Designing a minibinder against a LysR family regulator

How can a small helical protein grip a surface where greasy side chains lie among charged ones and exposed backbone? It must cover the nonpolar groups without crowding them or leaving polar groups unpaired. The target here is a LysR family transcriptional regulator from Arcobacteraceae, possibly a single domain, and the binder has 94 residues. All structures and binding effects below are inferred by computation, not observed.

Target sequence: MDSNLLKVFVEVANEKSISKGALNLGFAQSNVTSRIQQLEKSLGVSLFHRVPKGVILTTEGEKLYSYAVKIVKKLNLQIMKCKI

Starting binder: SPDLSKLTPQQRRDYIDNAPKIAIVMTKLWIAKRRTKAAGNDPGLVALYAELQRNFAELEDLQDRNGPQGEIERVFARIERVKAEFLALARALQ

In silico complex, binder last:
């Protein structure tokens, strides 16, 4: 569960857009929004500022991003290498 | 980047299942430290967070060297112990 929430978070952060992140992940936009809200609730903070053209990371979002990018990249690479 | 193909299936499951939890844990504890700002320079909290940072770096180093599963499991267990101590101290200082 937690790895999927991080994957959603990183994709939205990279795209600076919930809708583009959702498109890239193949999820409905409402599903991505809900997963971001789950993660924010778990941490007790906001991870994104909503802006006219999408989203940008908060200070707390930046901190999570610094840890999460390395892990999600490694997990994606591992999953791809282990597929048969 | 680490060569995860050299890990056993169990080592890969442990990495996949636990590494994302560590990112969330590290962020939670950084937030908790900031929220105890009046006690944020408490030597105990500083030391415990620094120990967690060293454990995270040790995990990355073990992954880069394809380290033994037993060492990886010990690092995850240590993180959980130090996390519990950090949170208990942070609550006591509020």
């Amino acid at each position: 569960m937690d790895s999927n929430l991080l994957k959603v978070f990183v994709e939205v952060a990279n795209e600076k857009s919930i809708s583009k992140g959702a498109l890239n992940l193949g999820f409905a936009q409402s599903n991505v929004t809900s997963r971001i809200q789950q993660l924010e609730k778990s941490l007790g903070v906001s991870l994104f500022h909503r802006v006219p053209k999408g989203v940008i990371l908060t200070t707390e979002g930046e901190k999570l991003y610094s840890y999460a990018v390395k892990i999600v990249k490694k997990l994606n690479l591992q999953i791809m290498k282990c597929k048969i | 980047s680490p060569d995860l193909s050299k890990l056993t299936p169990q080592q890969r499951r442990d990495y996949i299942d636990n590494a994302p939890k560590i990112a969330i844990v590290m962020t939670k504890l950084w937030i908790a430290k900031r929220r105890t700002k009046a006690a944020g320079n408490d030597p105990g909290l500083v030391a415990l967070y620094a120990e967690l940072q060293r454990n995270f770096a040790e995990l990355e180093d073990l992954q880069d060297r394809n380290g033994p599963q037993g060492e990886i499991e010990r690092v995850f267990a240590r993180i959980e112990r130090v996390k519990a101590e950090f949170l208990a101290l942070a609550r006591a200082l509020q």

Initially, the binder's first helix lies across target L6, L39, L43, L64, Y67, I71 and L75. Each step mutates the running best, at first this starting design. Residues belong to the binder unless labelled as the target's.

True or false: the R12K, A19V, A23L variant is predicted to bind less tightly than the running best. True, so it is dropped. In helix 1, R12 has no stable contact, A19 grazes target I71 and A23 rests against target Y67. The variant cannot be placed reliably on the target, so crowding by the larger side chains is only a guess.

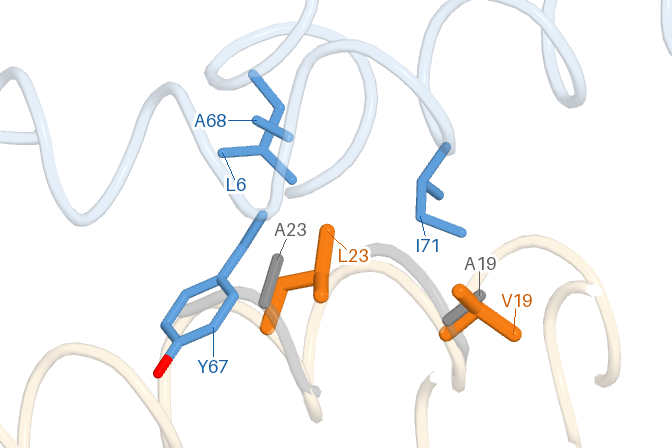
A23L and A19V are shown near target Y67 and I71, with old side chains gray, new ones orange and target residues blue. These views use one predicted model apiece and draw its polar contacts as dashes; the description keeps to bonds found in a majority of the models.

Is predicted binding impaired by P20M? Not at all; it is greatly enhanced, and this becomes the running best. Methionine keeps proline's contacts with target S3 and L6 but gives up target I71 and L75, while Y15 gains a hydrogen bond to target K74. Proline lacks the backbone NH that helices rely on, so removing it may let helix 1 sit better.

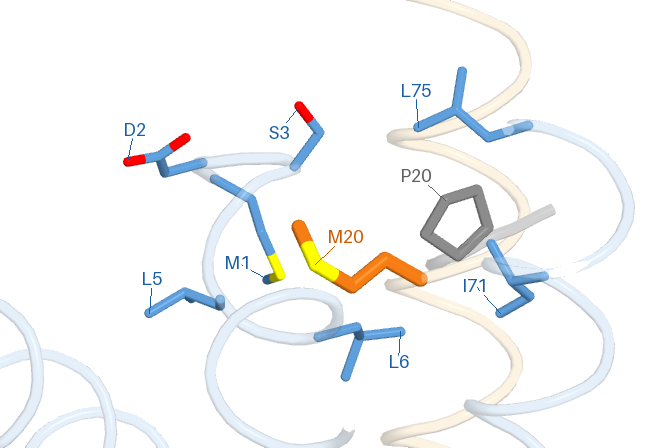
P20M is shown with target S3, L6, I71 and L75.

How would you describe the predicted impact of I24M, K28R and W30Y together? Negative, so they are discarded. Along helix 1, position 24 trades target M1 for target L39 and L43, position 28 loses its hydrogen bond to the target S42 backbone, and the smaller ring at 30 loses target E60. Any of these could be responsible.

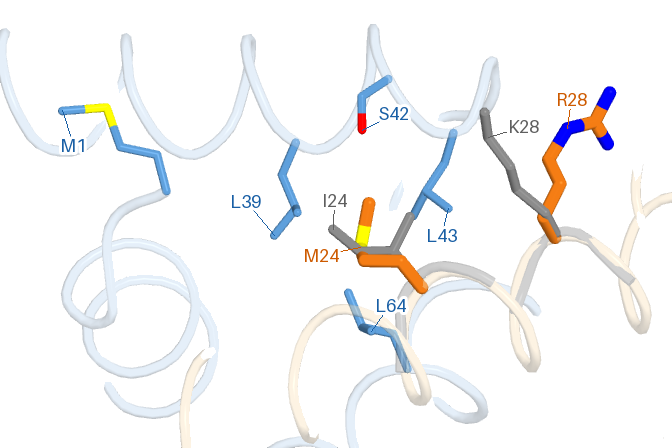
I24M and K28R are shown with target M1, L39, S42 and L43.

Can the I16D variant out-bind the running best? No, it is predicted to fall short and is set aside. The helix 1 isoleucine brushes target S3 and I71, whereas aspartate brushes target K7 and L75. Such faint contacts explain little, though a charge beside leucine may be unwelcome.

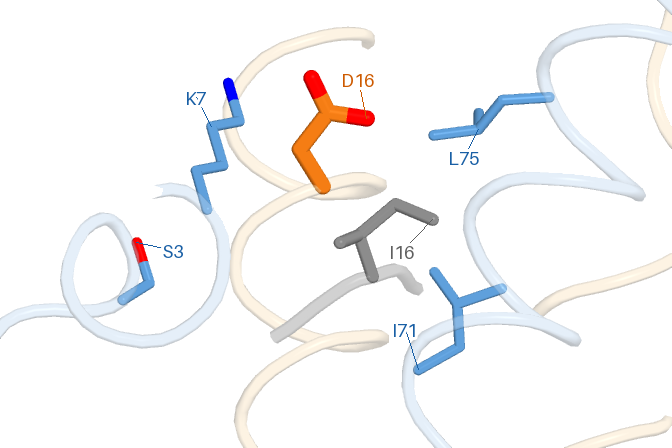
I16D is shown with target S3, K7, I71 and L75.

Is combining I16D, M20L and M26L likely to harm binding? No, it is predicted to help, and all three carry forward. The binder shifts, leaving D16 without a lasting contact. L20 holds target L6 but not target S3, and L26 adds target C82 to methionine's contact with target Y67. Since I16D alone loses ground, the leucines, which suit both a helix and greasy partners, may supply the gain, but neither is tested separately.

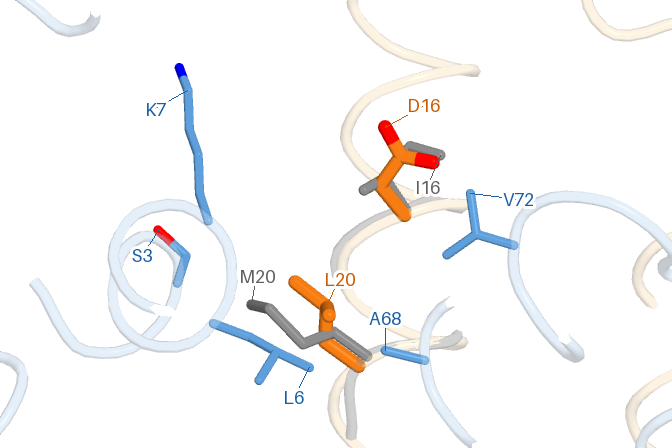
M20L and I16D are shown with target S3, L6 and K7, the old binder overlaid on the new pose.

Is predicted binding gained or reduced with T27Y? Sharply reduced, so threonine stays. It sits mid-interface against target L43, L64 and Y67. Tyrosine keeps these, reaches target K63 and hydrogen bonds to the target E60 backbone, yet the binder moves, parting I24 from target L39 and breaking K28's bond to target S42. The ring is probably too bulky here.

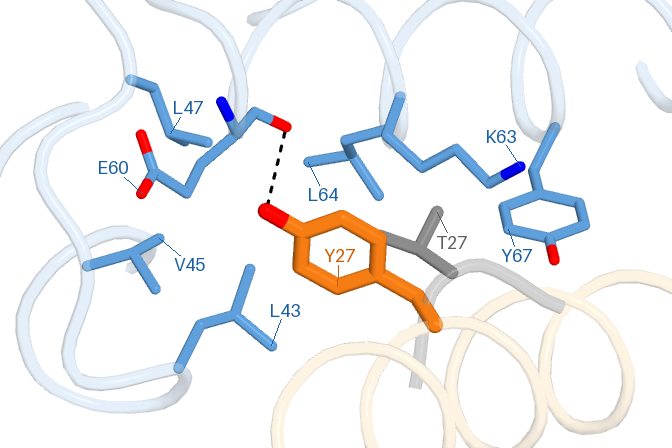
T27Y is shown with target L43, E60, K63, L64 and Y67.

True or false: the K83Y variant is predicted to bind less tightly than the running best. False; it binds far more tightly in the model and takes over. This helix 3 lysine has no regular partner, whereas tyrosine lies against target L43 and hydrogen bonds to its backbone. A ring with a hydroxyl seems well suited to a leucine beside exposed backbone. The binder also resettles, with D17 hydrogen bonding to target S3, L20 touching that serine and I24 reaching target L6.

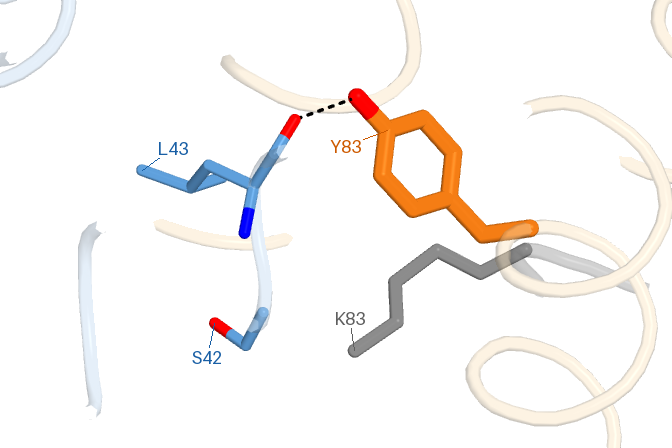
K83Y is shown with target S42 and L43, the old binder overlaid on the new pose.

Is predicted binding impaired by E80A? Yes, severely, and it is rejected. The helix 3 glutamate leans on target M1, which alanine fails to reach. The contacts of D17 with target S3, A23 with target Y67 and I24 with target L6 also vanish, suggesting that E80 helps position the whole binder.

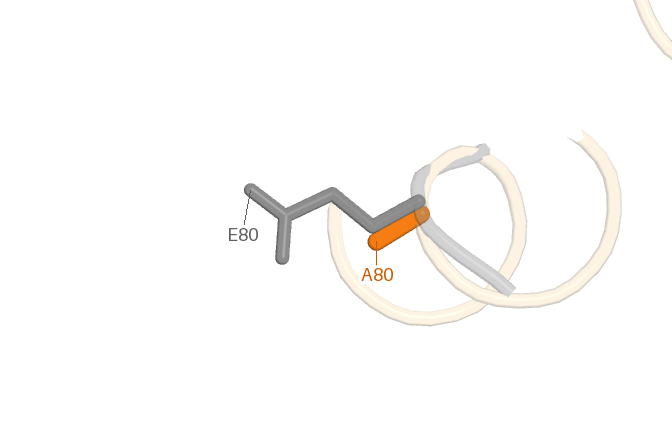
E80A is shown with the old binder overlaid on the new pose and no target residue close enough to draw.

How would you describe the predicted impact of E80W? Strongly negative, so E80 remains. Tryptophan leaves target M1 for target I84 as the binder shifts. New contacts with target N76 and L77 apparently cannot replace those lost by L20, A23 and I24.

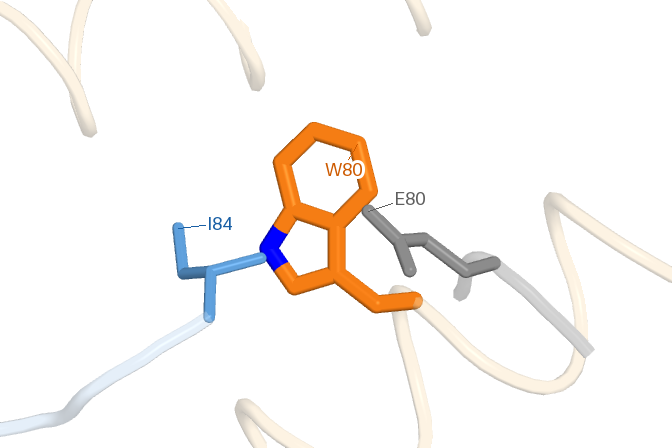
E80W is shown with target I84, the old binder overlaid on the new pose.

Can the A19Y, W30R, Y83W variant out-bind the running best? No, it is predicted to fall far short and is abandoned. Y19 turns a glancing contact into packing with target I71, K74 and L75, plus a hydrogen bond to target Q78. W83 stays on target L43 but moves its backbone bond to target S42. R30 loses tryptophan's contact with target E60 and puts positive charge beside target K63. Repulsion is plausible, although no variant isolates it.

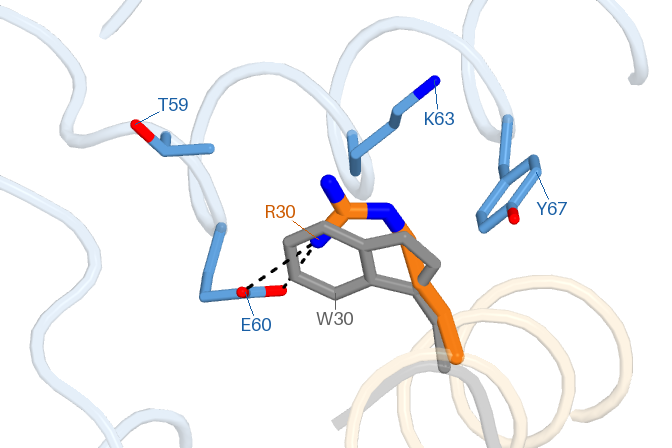
W30R is shown with target E60 and K63.

Are A23I, R35F and E80R together likely to harm binding? Yes, harm is predicted, and none is kept. I23 extends beyond target Y67 to target L6, A68 and I71. However, F35 only skims target V45 and cannot donate arginine's hydrogen bond to the target G44 backbone, while R80 loses target M1. These losses may outweigh the extra packing, or I23 may itself crowd the site.

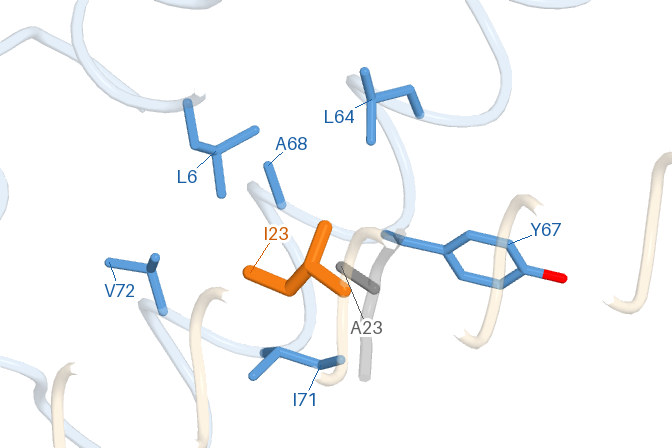
A23I is shown with target L6, Y67, A68 and I71.

Is predicted binding gained or reduced with R35K? Neither; it is essentially unchanged, and R35 stays. Lysine keeps the charge but only grazes target G44 in the loop, so arginine's backbone hydrogen bond there appears dispensable.

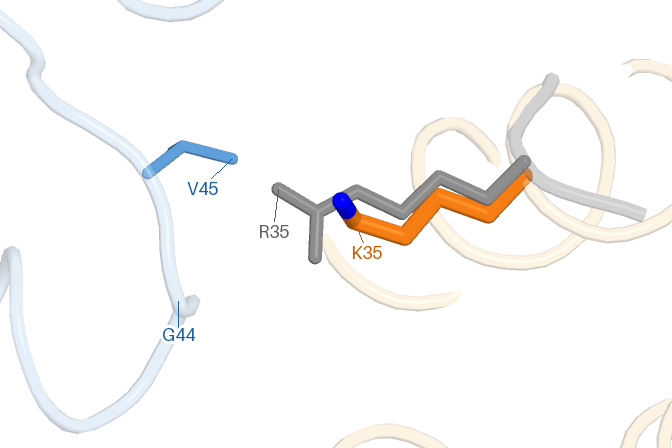
R35K is shown with target G44 and V45.

True or false: the E80Y variant is predicted to bind less tightly than the running best. False; the two are roughly equal, and the running best stands. Tyrosine preserves the contact with target M1, and K28 gains hydrogen bonds to target S42. Reaching that methionine seems to matter more than carrying a negative charge.

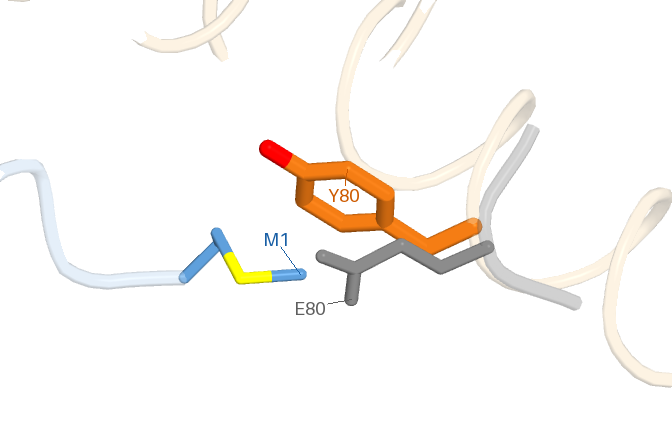
E80Y is shown with target M1.

Is predicted binding impaired by E80M? Yes, heavily, so it is discarded. Like tryptophan, methionine moves from target M1 to target I84. The binder shifts, and D17, L20 and I24 lose contacts with target S3 and L6. A long greasy side chain is evidently no guarantee of holding the pose.

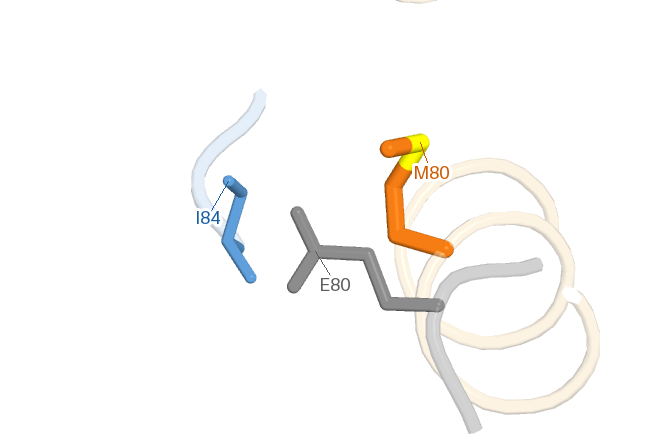
E80M is shown with target I84, the old binder overlaid on the new pose.

How would you describe the predicted impact of S1A, K21W and K28E together? Strongly negative, and all are dropped. The terminal serine merely brushes target K74, a touch alanine loses, and E28 still meets target L43. K21 in helix 1 lies against target M1 and D2 and hydrogen bonds to the former's backbone, but tryptophan does neither, and the binder shifts. That loss is a reasonable suspect, though not separable from the other mutations.

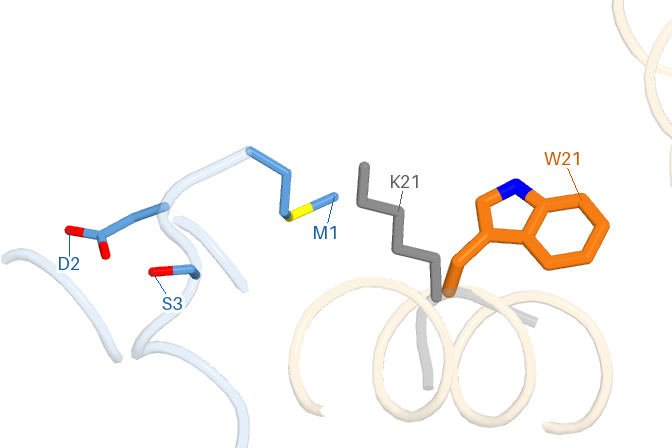
K21W is shown with target M1, D2 and S3.

Can the R34K variant out-bind the running best? No, a tie is predicted, so R34 is retained. Its initial salt bridge to target E60 is absent in the running best, and lysine only skims target T59 and E60. Little seems to be at stake in this swap.

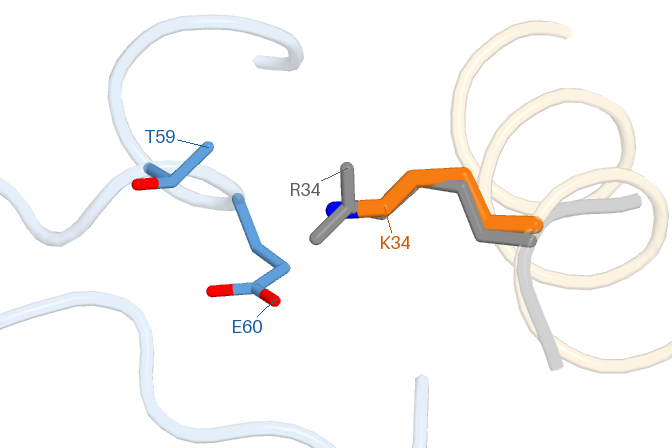
R34K is shown with target T59 and E60.

Is A23Y likely to harm binding? Yes, great harm is predicted, and alanine stays. Tyrosine keeps target Y67 and adds target I71, so lost contacts do not explain the result. Tight space is plausible, since the variants with leucine or isoleucine here also fare worse, albeit alongside other mutations.

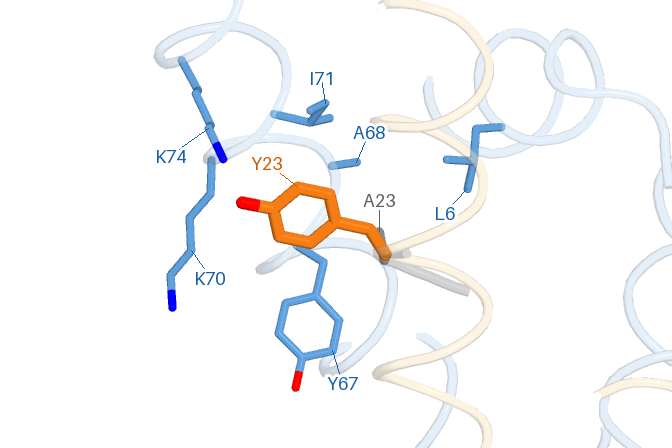
A23Y is shown with target Y67 and I71.

Is predicted binding gained or reduced with I31L? Neither, so I31 remains. Both isomers cover target L43 and V45 from helix 1. Leucine also touches target E60, and R34 regains its salt bridge there, without evident benefit. Either shape appears to fit.

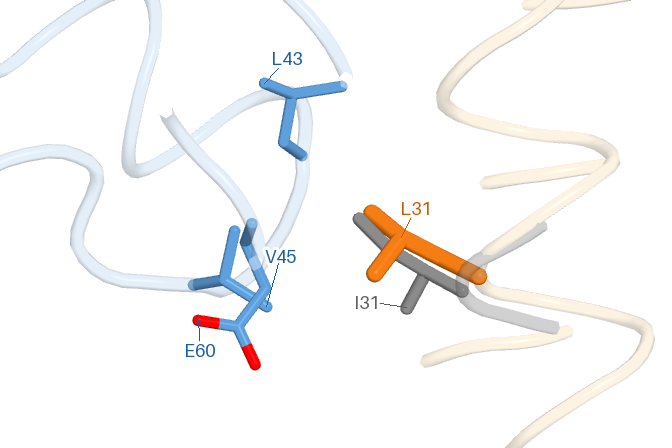
I31L is shown with target L43, V45 and E60.

The best design overall comes from the K83Y step. It carries I16D, P20L, M26L and K83Y, has a confidently modelled interface and is predicted to bind far better than the start.

Final binder: SPDLSKLTPQQRRDYDDNALKIAIVLTKLWIAKRRTKAAGNDPGLVALYAELQRNFAELEDLQDRNGPQGEIERVFARIERVYAEFLALARALQ

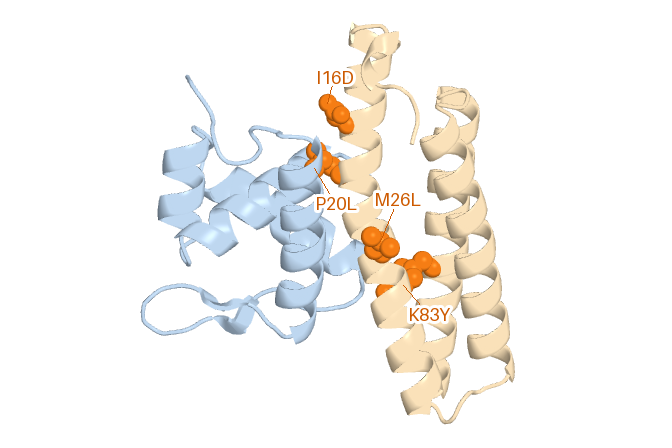
The final complex shows the target in pale blue, the binder in pale orange and side chains that differ from the start as orange spheres.

What does this target want? The predictions favor a largely nonpolar face on helix 1: leucine or methionine rather than proline at 20 against target L6, I24 among target M1, L6 and L39, L26 on target Y67, and isoleucine or leucine at 31 over target L43 and V45. They favor small side chains at 23 and 27, and the best design keeps W30 beside target E60 and K63.

At the edges, the predictions favor tyrosine at 83 for target L43 and its backbone, and glutamate or tyrosine at 80 for target M1. D17 and K21 add hydrogen bonds at the target's N-terminus, while 34 and 35 each accept lysine or arginine. The modelled results argue against tyrosine at 23 or 27, side chains at 80 that lose target M1 and, more tentatively, positive charge at 30 or tryptophan at 21. Extra contacts alone do not ensure better predicted binding.